The target is a Nudix hydrolase domain-containing protein from Actinomycetes.

Target sequence: MEPLAAEVWVIDPACTHVLLVRHRWRGWVPPGGKVEPGETPRAAASRELVEETGVWAELLPVPAAVSVRSYRADWSPTLGLSYAAIVDRDVPLDGQSGQPPRWFDLGEEWESVFPEDRGRIRAHVRRLAAGRSGAAC

Starting nanobody sequence: QLQLVESGGGLVQPGGSLRLSCEASGFTFSDGPTYWYRQAPGKQRELVAFIFFDDFRRYADSVKGRFTISRDNAKNTVYLQMNSLRPEDTAIYYCAKQTQINGVAFAYWGKGTPVTVSS

In silico complex, binder last:
């Protein structure tokens, strides 16, 4: 039984930016966290999104990605589900810490222990743009 | 058409109280988060209070213990009760509501209601 985490890739309607939160050890990461007992990954993703950013958004029906990540010194491998949501950049934000959530242009680099996240998010955005009817891009 | 109309602002002495109202048309407040923001002259807009459903409320540190956000679904209205007002609470107060349209989350903003706290 492995730990399970869920996060949300929050993308603007133009598909040019992603909303990230500042983690003390990990740098800028998508809003998210551990799935609690009795909670689905989708419910955990929505809960963490509101708690960390003040944003409530309908998650896209299918997770955008699945990953397995480990912290060699600290953690067993963790299975993670990445959901996606489309949110206008003018939606109000409310961070938990003294450091507010921030929108990053997908063309810029950001400090993170997961440098592959930018590429994964960009690939998903390309899939949305290529096949999407209605909601984004 | 989605609209938010704020009311209840005015001039009040320090230590006084006001209750702001935000009435919605075209959507209900049970559909998602509703916010009170304020903007003083020359400053950026700042969050004052936030309500998401009846059981989740947040406040800026500067107003905790003095302001209370609440909602009345029957009147489709969100309130901000402001007690123990201080001169630094002087601002235009804006209501904002998050909603979903075609799978995209948007925010709608009211025009604002001015509050002045002075002796």
């Amino acid at each position: 039984m492995e730990p399970l985490a869920a996060e949300v890739w929050v993308i603007d309607p133009a598909c040019t930016h992603v909303l990230l939160v500042r983690h003390r050890w990990r740098g800028w990461v998508p809003p998210g966290g551990k799935v609690e007992p009795g909670e689905t990954p989708r419910a955990a993703a929505s809960r963490e999104l509101v708690e960390e950013t003040g944003v409530w958004a309908e998650l896209l029906p299918v997770p955008a990605a699945v990953s397995v990540r480990s912290y060699r010194a600290d953690w067993s491998p963790t299975l993670g589900l990445s959901y996606a949501a489309i949110v206008d950049r003018d939606v109000p934000l409310d961070g938990q810490s003294g450091q507010p959530p921030r929108w990053f242009d997908l063309g810029e680099e950001w400090e993170s222990v997961f440098p592959e996240d930018r590429g994964r998010i960009r690939a998903h955005v390309r899939r949305l743009a290529a096949g999407r009817s209605g909601a984004a891009c | 058409q989605l609209q938010l109309v704020e009311s209840g602002g005015g001039l009040v002495q320090p230590g006084g109280s006001l209750r702001l109202s935000c009435e919605a048309s075209g959507f209900t407040f049970s559909d998602g988060p509703t916010y009170w923001y304020r903007q003083a002259p020359g400053k950026q807009r700042e969050l004052v209070a936030f309500i998401f459903f009846d059981d989740f409320r947040r406040y800026a540190d500067s107003v905790k213990g003095r302001f209370t956000i609440s909602r009345d679904n029957a009147k489709n209205t969100v309130y901000l009760q402001m007690n123990s007002l201080r001169p630094e609470d002087t601002a235009i107060y804006y209501c904002a509501k998050q909603t979903q349209i075609n799978g995209v989350a948007f925010a709608y903003w009211g025009k604002g209601t001015p509050v002045t706290v002075s002796s």

All structures and outcomes here are computed predictions, and none has been measured in an experiment.

Trial 1 makes Q100→R and G103→F in the binder's CDR3. Q100 rests against target A57 and E58, while G103 only grazes target E58 and I86. Predicted affinity is essentially unchanged, so the starting design remains the current lead. R100 reaches target W56 and hydrogen-bonds to the A57 backbone, and F103 meets target E58, L60 and P61. These added contacts bring no net gain.

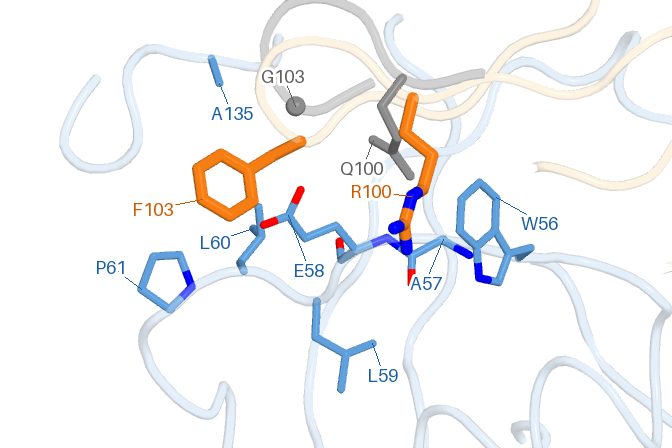
Q100→R and G103→F near target W56, A57, E58, L60 and P61, with old side chains gray, new ones orange and target residues blue. Only one of the repeated predictions is pictured each time, with dashes for its possible hydrogen bonds; some don't hold up in repeat predictions, and the text doesn't count them.

Trial 2 combines P33→L and Y35→L in CDR1 with Q100→N. P33 lies against target W56, Y35 touches target P92 and hydrogen-bonds to the G54 backbone, and Q100 contacts target A57 and E58. Predicted affinity holds level, and the lead stays. L33 still meets W56, L35 loses the tyrosine's hydrogen bond, and N100 gains one to the E58 backbone, so losses and gains may cancel.

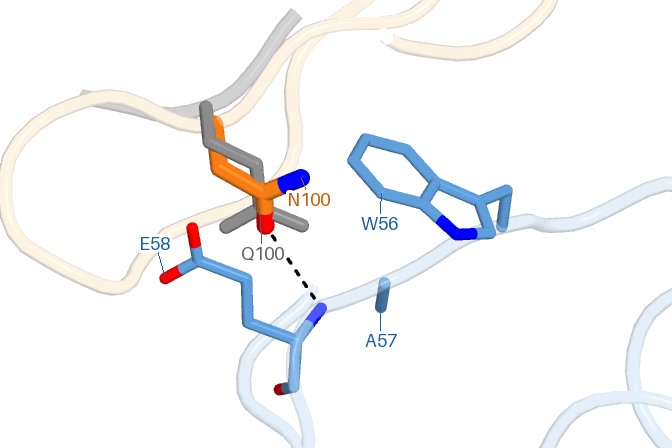
Q100→N beside target W56, A57 and E58.

Trial 3 pairs Q100→Y with F106→K in CDR3, where the glutamine touches target A57 and E58 and the phenylalanine touches target D88. Predicted affinity decreases. The variant cannot be placed reliably on the target, so contacts offer no explanation.

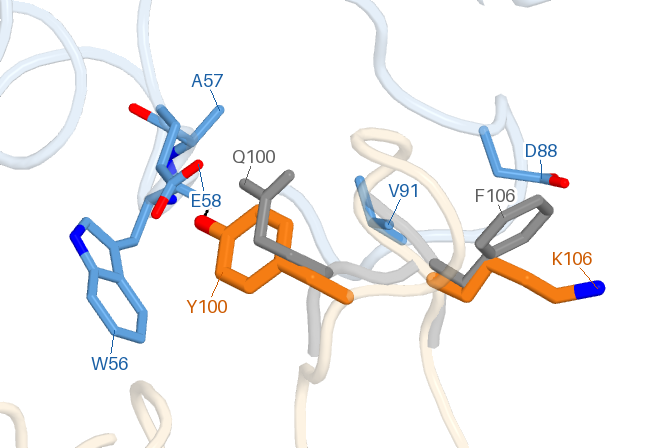
Q100→Y and F106→K with target A57, E58 and D88.

Trial 4 makes P33→L, next to target W56, along with V104→L and A105→N in CDR3. V104 contacts target I86, while A105 sits against target V87 and forms backbone-to-backbone hydrogen bonds with I86 and D88. Predicted affinity decreases sharply, and the modelled arrangement is uncertain. Since L33 is tolerated in trial 2, suspicion falls on the CDR3 substitutions, though neither is isolated.

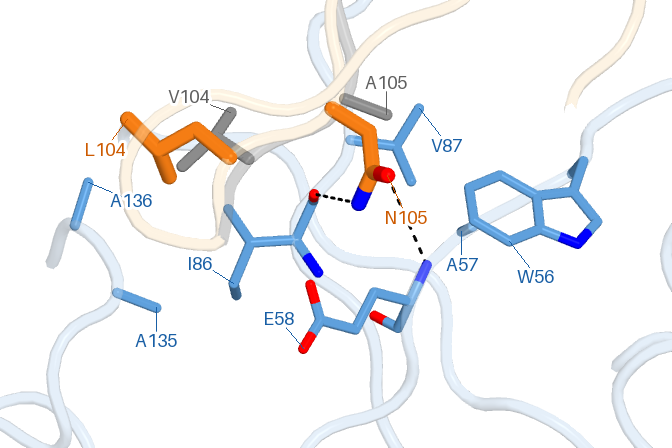
A105→N and V104→L near target W56, I86 and V87.

Trial 5 joins F52→L in CDR2 to Q100→L and F106→A. On the target, F52 covers V50 and W56, Q100 meets A57 and E58, and F106 meets D88. The result is a large decrease in predicted affinity, with no dependable structure to inspect. Removing aromatic rings may cost buried surface, but the three effects cannot be separated.

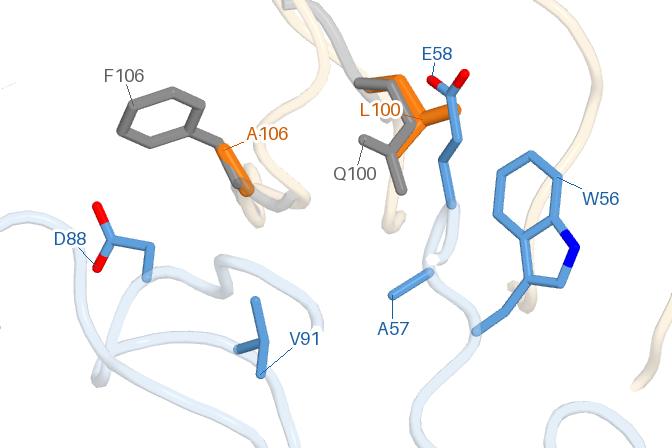
Q100→L and F106→A with target A57, E58 and D88.

Trial 6 tests G103→D alone, at a CDR3 position that just brushes target E58 and I86. Predicted affinity decreases, even though D103 contacts target L60 and forms a salt bridge with target R132. The contacts do not explain this, though lost glycine flexibility or repulsion from E58 might.

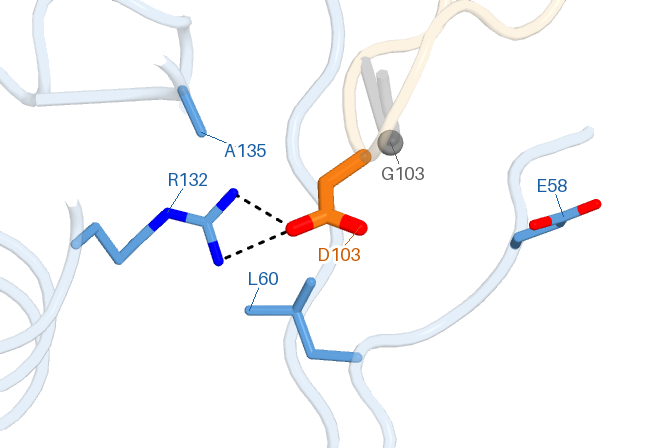
G103→D among target E58, L60 and R132.

Trial 7 makes P33→E and, in CDR3, Q98→S. P33 leans on target W56, while Q98 hydrogen-bonds to that residue's backbone and touches target V91. Predicted affinity decreases steeply, and no trustworthy binding geometry emerges. Serine may be too short to reach the backbone, or glutamate may suit the tryptophan surface poorly.

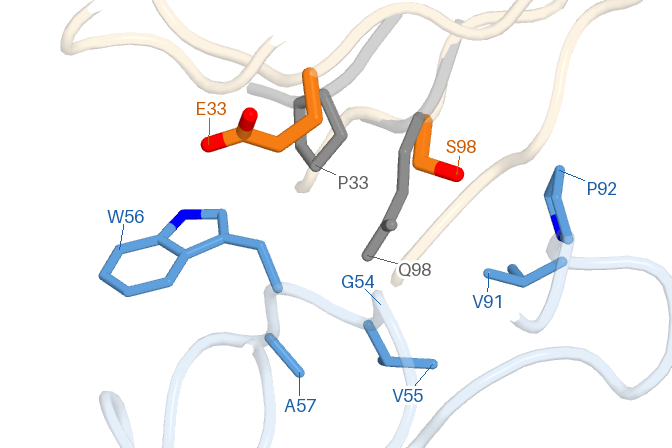
Q98→S and P33→E, laid onto the earlier design's pose, with target G54, W56 and V91.

Trial 8 changes CDR2 with F52→L and F56→Y. Both phenylalanines contact target V50, and F52 also meets target W56. Predicted affinity increases greatly, and this variant becomes the current lead. Binder L52 and Y56 both keep the V50 contact, while L52 lets go of W56, so the contacts do not account for the gain. A smaller residue beside a more polar ring may fit this helix better, but neither earns the credit alone. F52→L also appears in trial 5, a reminder that a losing combination need not condemn each member.

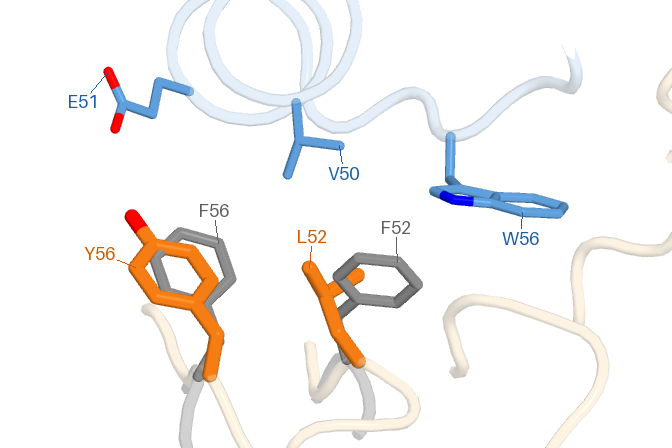
F56→Y and F52→L with target V50, E51 and W56.

Trial 9 makes R58→H in CDR2. The arginine hydrogen-bonds to the backbone of target E51 and forms a salt bridge with target D94. A large decrease in predicted affinity follows. The modelled complex is too uncertain to read, but histidine, shorter and mostly neutral, probably cannot replace those interactions.

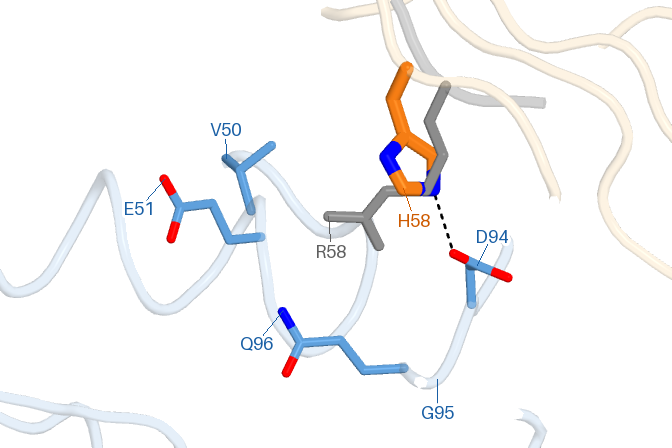
R58→H near target V50, E51 and D94.

Trial 10 combines D55→G in CDR2 with A105→T. D55 has no consistent target contact, whereas A105 touches target V87 and pairs with the I86 and D88 backbone. Predicted affinity stays about the same, and neither substitution is kept. T105 adds a hydrogen bond to the backbone of target W56, but binder Y35, Y37 and F50 lose contacts, possibly offsetting it.

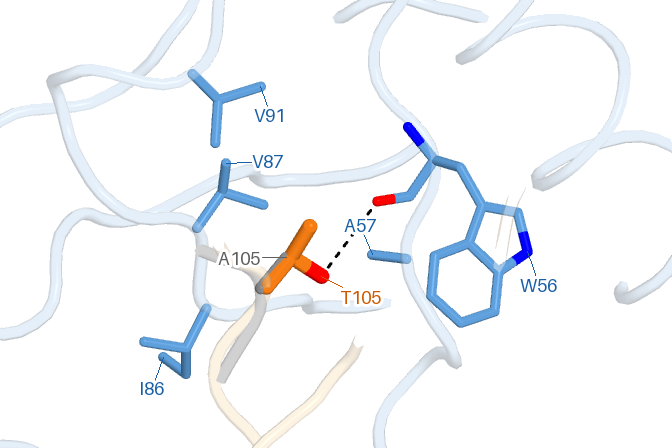
A105→T with target W56, I86 and V87.

Trial 11 makes Y35→M, Q100→L and A105→I. On the target, Y35 engages P92 and the G54 backbone, Q100 touches E58, and A105 lies along I86 to D88. Predicted affinity increases, and all three substitutions enter the current lead. I105 keeps the backbone pairing and extends to target W56 and A57, L100 stays on E58, and M35 only skims P92. Target D94 gains a hydrogen bond from framework Y37 while losing its salt bridge with binder R58. Better filling around position 105 is plausible, but its share is unknown.

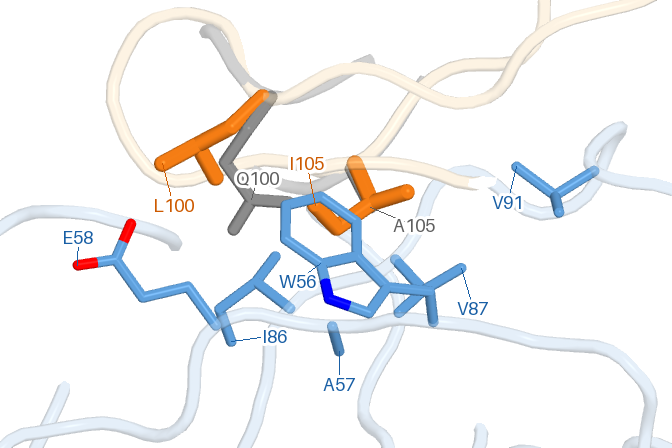
A105→I and Q100→L with target W56, A57, E58 and V87.

Trial 12 introduces D31→Y in CDR1, R58→K and G103→M. D31 lightly touches target W56, and G103 grazes target I86 and A135. R58 now hydrogen-bonds to the target backbone at V50, E51 and D94. Predicted affinity decreases greatly. Y31 settles against W56 and M103 makes little contact, while K58 retains only the E51 bond and binder Y37 loses D94. Together with trial 9, this suggests that arginine's branched hydrogen-bonding group matters beyond its charge, although lysine is not tested alone.

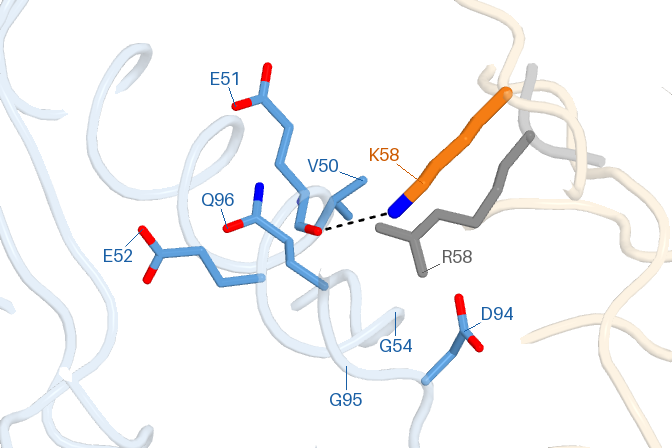
R58→K near target V50, E51 and D94.

Trial 13 makes the single substitution I105→T, where isoleucine nestles against target W56, A57 and V87. Predicted affinity increases, giving a new current lead. T105 preserves the backbone pairing and the W56 and V87 contacts, and adds a hydrogen bond to the W56 backbone. Threonine seems to suit this spot by offering a methyl group to nonpolar neighbours and a hydroxyl to the main chain.

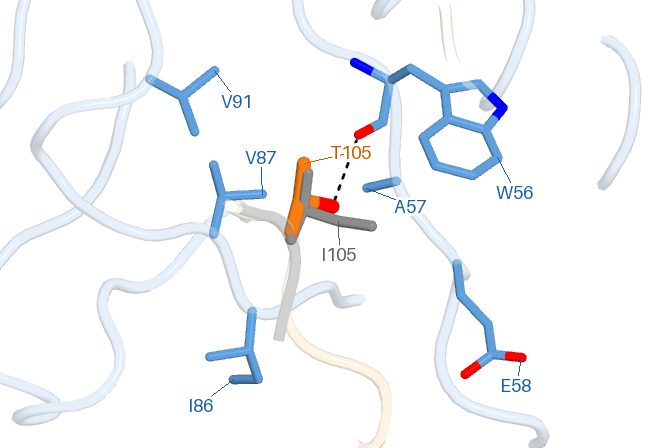
I105→T among target W56, A57 and V87.

Trial 14 tests T105→A, restoring the starting residue where threonine engages target W56 and V87. Predicted affinity decreases, so threonine stays. Alanine still pairs with target I86 and D88 but lacks the W56 hydrogen bond, supporting a role for the hydroxyl. Threonine's lack of benefit in trial 10 may reflect the accompanying D55→G or the different residues then at binder positions 35 and 100.

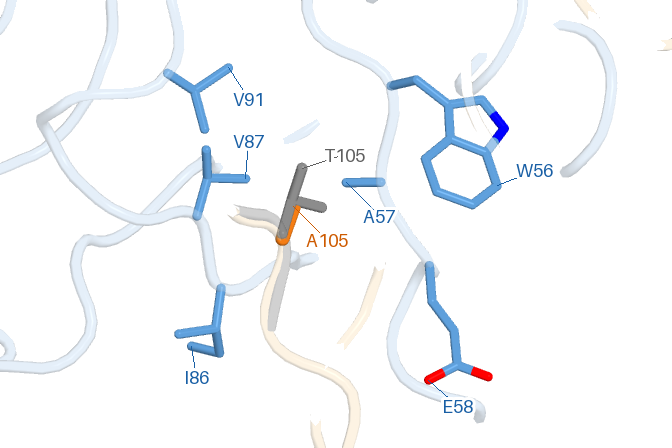
T105→A with target W56, A57, I86 and V87.

Trial 15 makes P33→V, at the CDR1 contact with target W56. The outcome is a decrease in predicted affinity. V33 still touches W56, but binder F50, L52 and Y56 each lose a contact, even as others appear. Proline's rigid ring may help position these neighbours, although leucine is tolerated within the combination of trial 2.

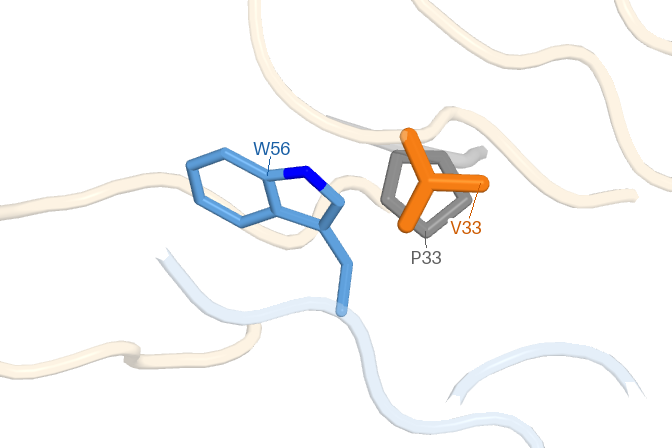
P33→V beside target W56.

Trial 16 makes F50→P in CDR2, where the ring lies over target V50 and G54. Predicted affinity decreases. P50 makes no stable target contact, and binder L52, Y56 and R58 lose interactions too. Proline removes the aromatic surface and may also distort the strand supporting CDR2.

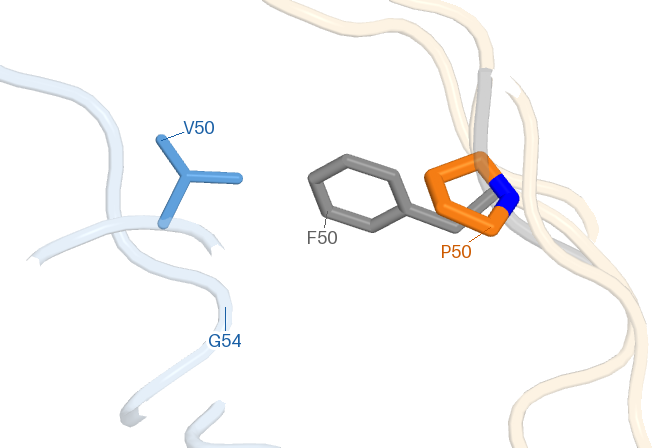
F50→P with target V50 and G54.

Trial 17 pairs L100→R with A107→F in CDR3. L100 contacts target W56 and E58, and A107 contacts target V91. Predicted affinity decreases. R100 forms a salt bridge with E58 and F107 reaches target P92, but framework W109 loses P92 and binder V104 loses target V87. The bulky ring may displace W109, and an exposed salt bridge often repays little of the cost of shedding water.

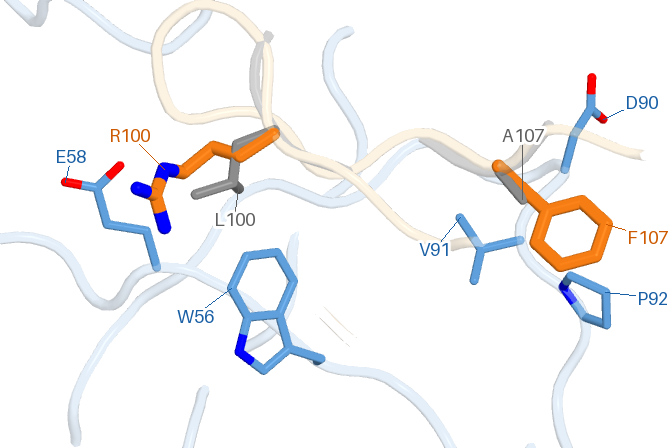
L100→R and A107→F with target W56, E58, V91 and P92.

The best design overall is the lead from trial 13, carrying Y35→M, F52→L, F56→Y, Q100→L and A105→T. Its predicted affinity is far above the starting design's, and its interface is modelled with confidence.

Final sequence: QLQLVESGGGLVQPGGSLRLSCEASGFTFSDGPTMWYRQAPGKQRELVAFILFDDYRRYADSVKGRFTISRDNAKNTVYLQMNSLRPEDTAIYYCAKQTLINGVTFAYWGKGTPVTVSS

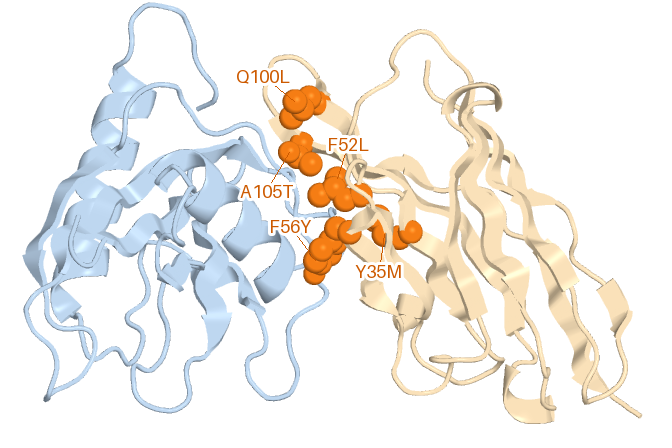
The whole final complex, with the target pale blue, the binder pale orange and side chains that differ from the start as orange spheres.

Against this target, the predictions favor hydrogen bonds to exposed backbone, surrounded by nonpolar contacts. Binder position 105 pairs with the main chain of target I86 and D88 and fares best as threonine, which also bonds to the W56 backbone. Position 58 favors arginine, reaching the backbone of target V50, E51 and D94, while binder Q98 bonds to that of target G54 and W56.

Around these anchors, the favored design covers target V50 with aromatic F50 and Y56 and aliphatic L52, and surrounds target W56 with P33, L52 and L100. Binder V104, F106 and A107 line target I86 to D88 and V91, while framework Y37, L47 and W109 cover target P92 and D94.

The predictions argue against replacing binder R58, and against valine at 33, proline at 50 or aspartate at 103. Combinations that alter binder Q98, V104, F106 or A107 also fare poorly, though individual blame is uncertain. New salt bridges to target E58 or R132 accompany lower predicted affinity, so an added contact is not enough reason to keep a substitution.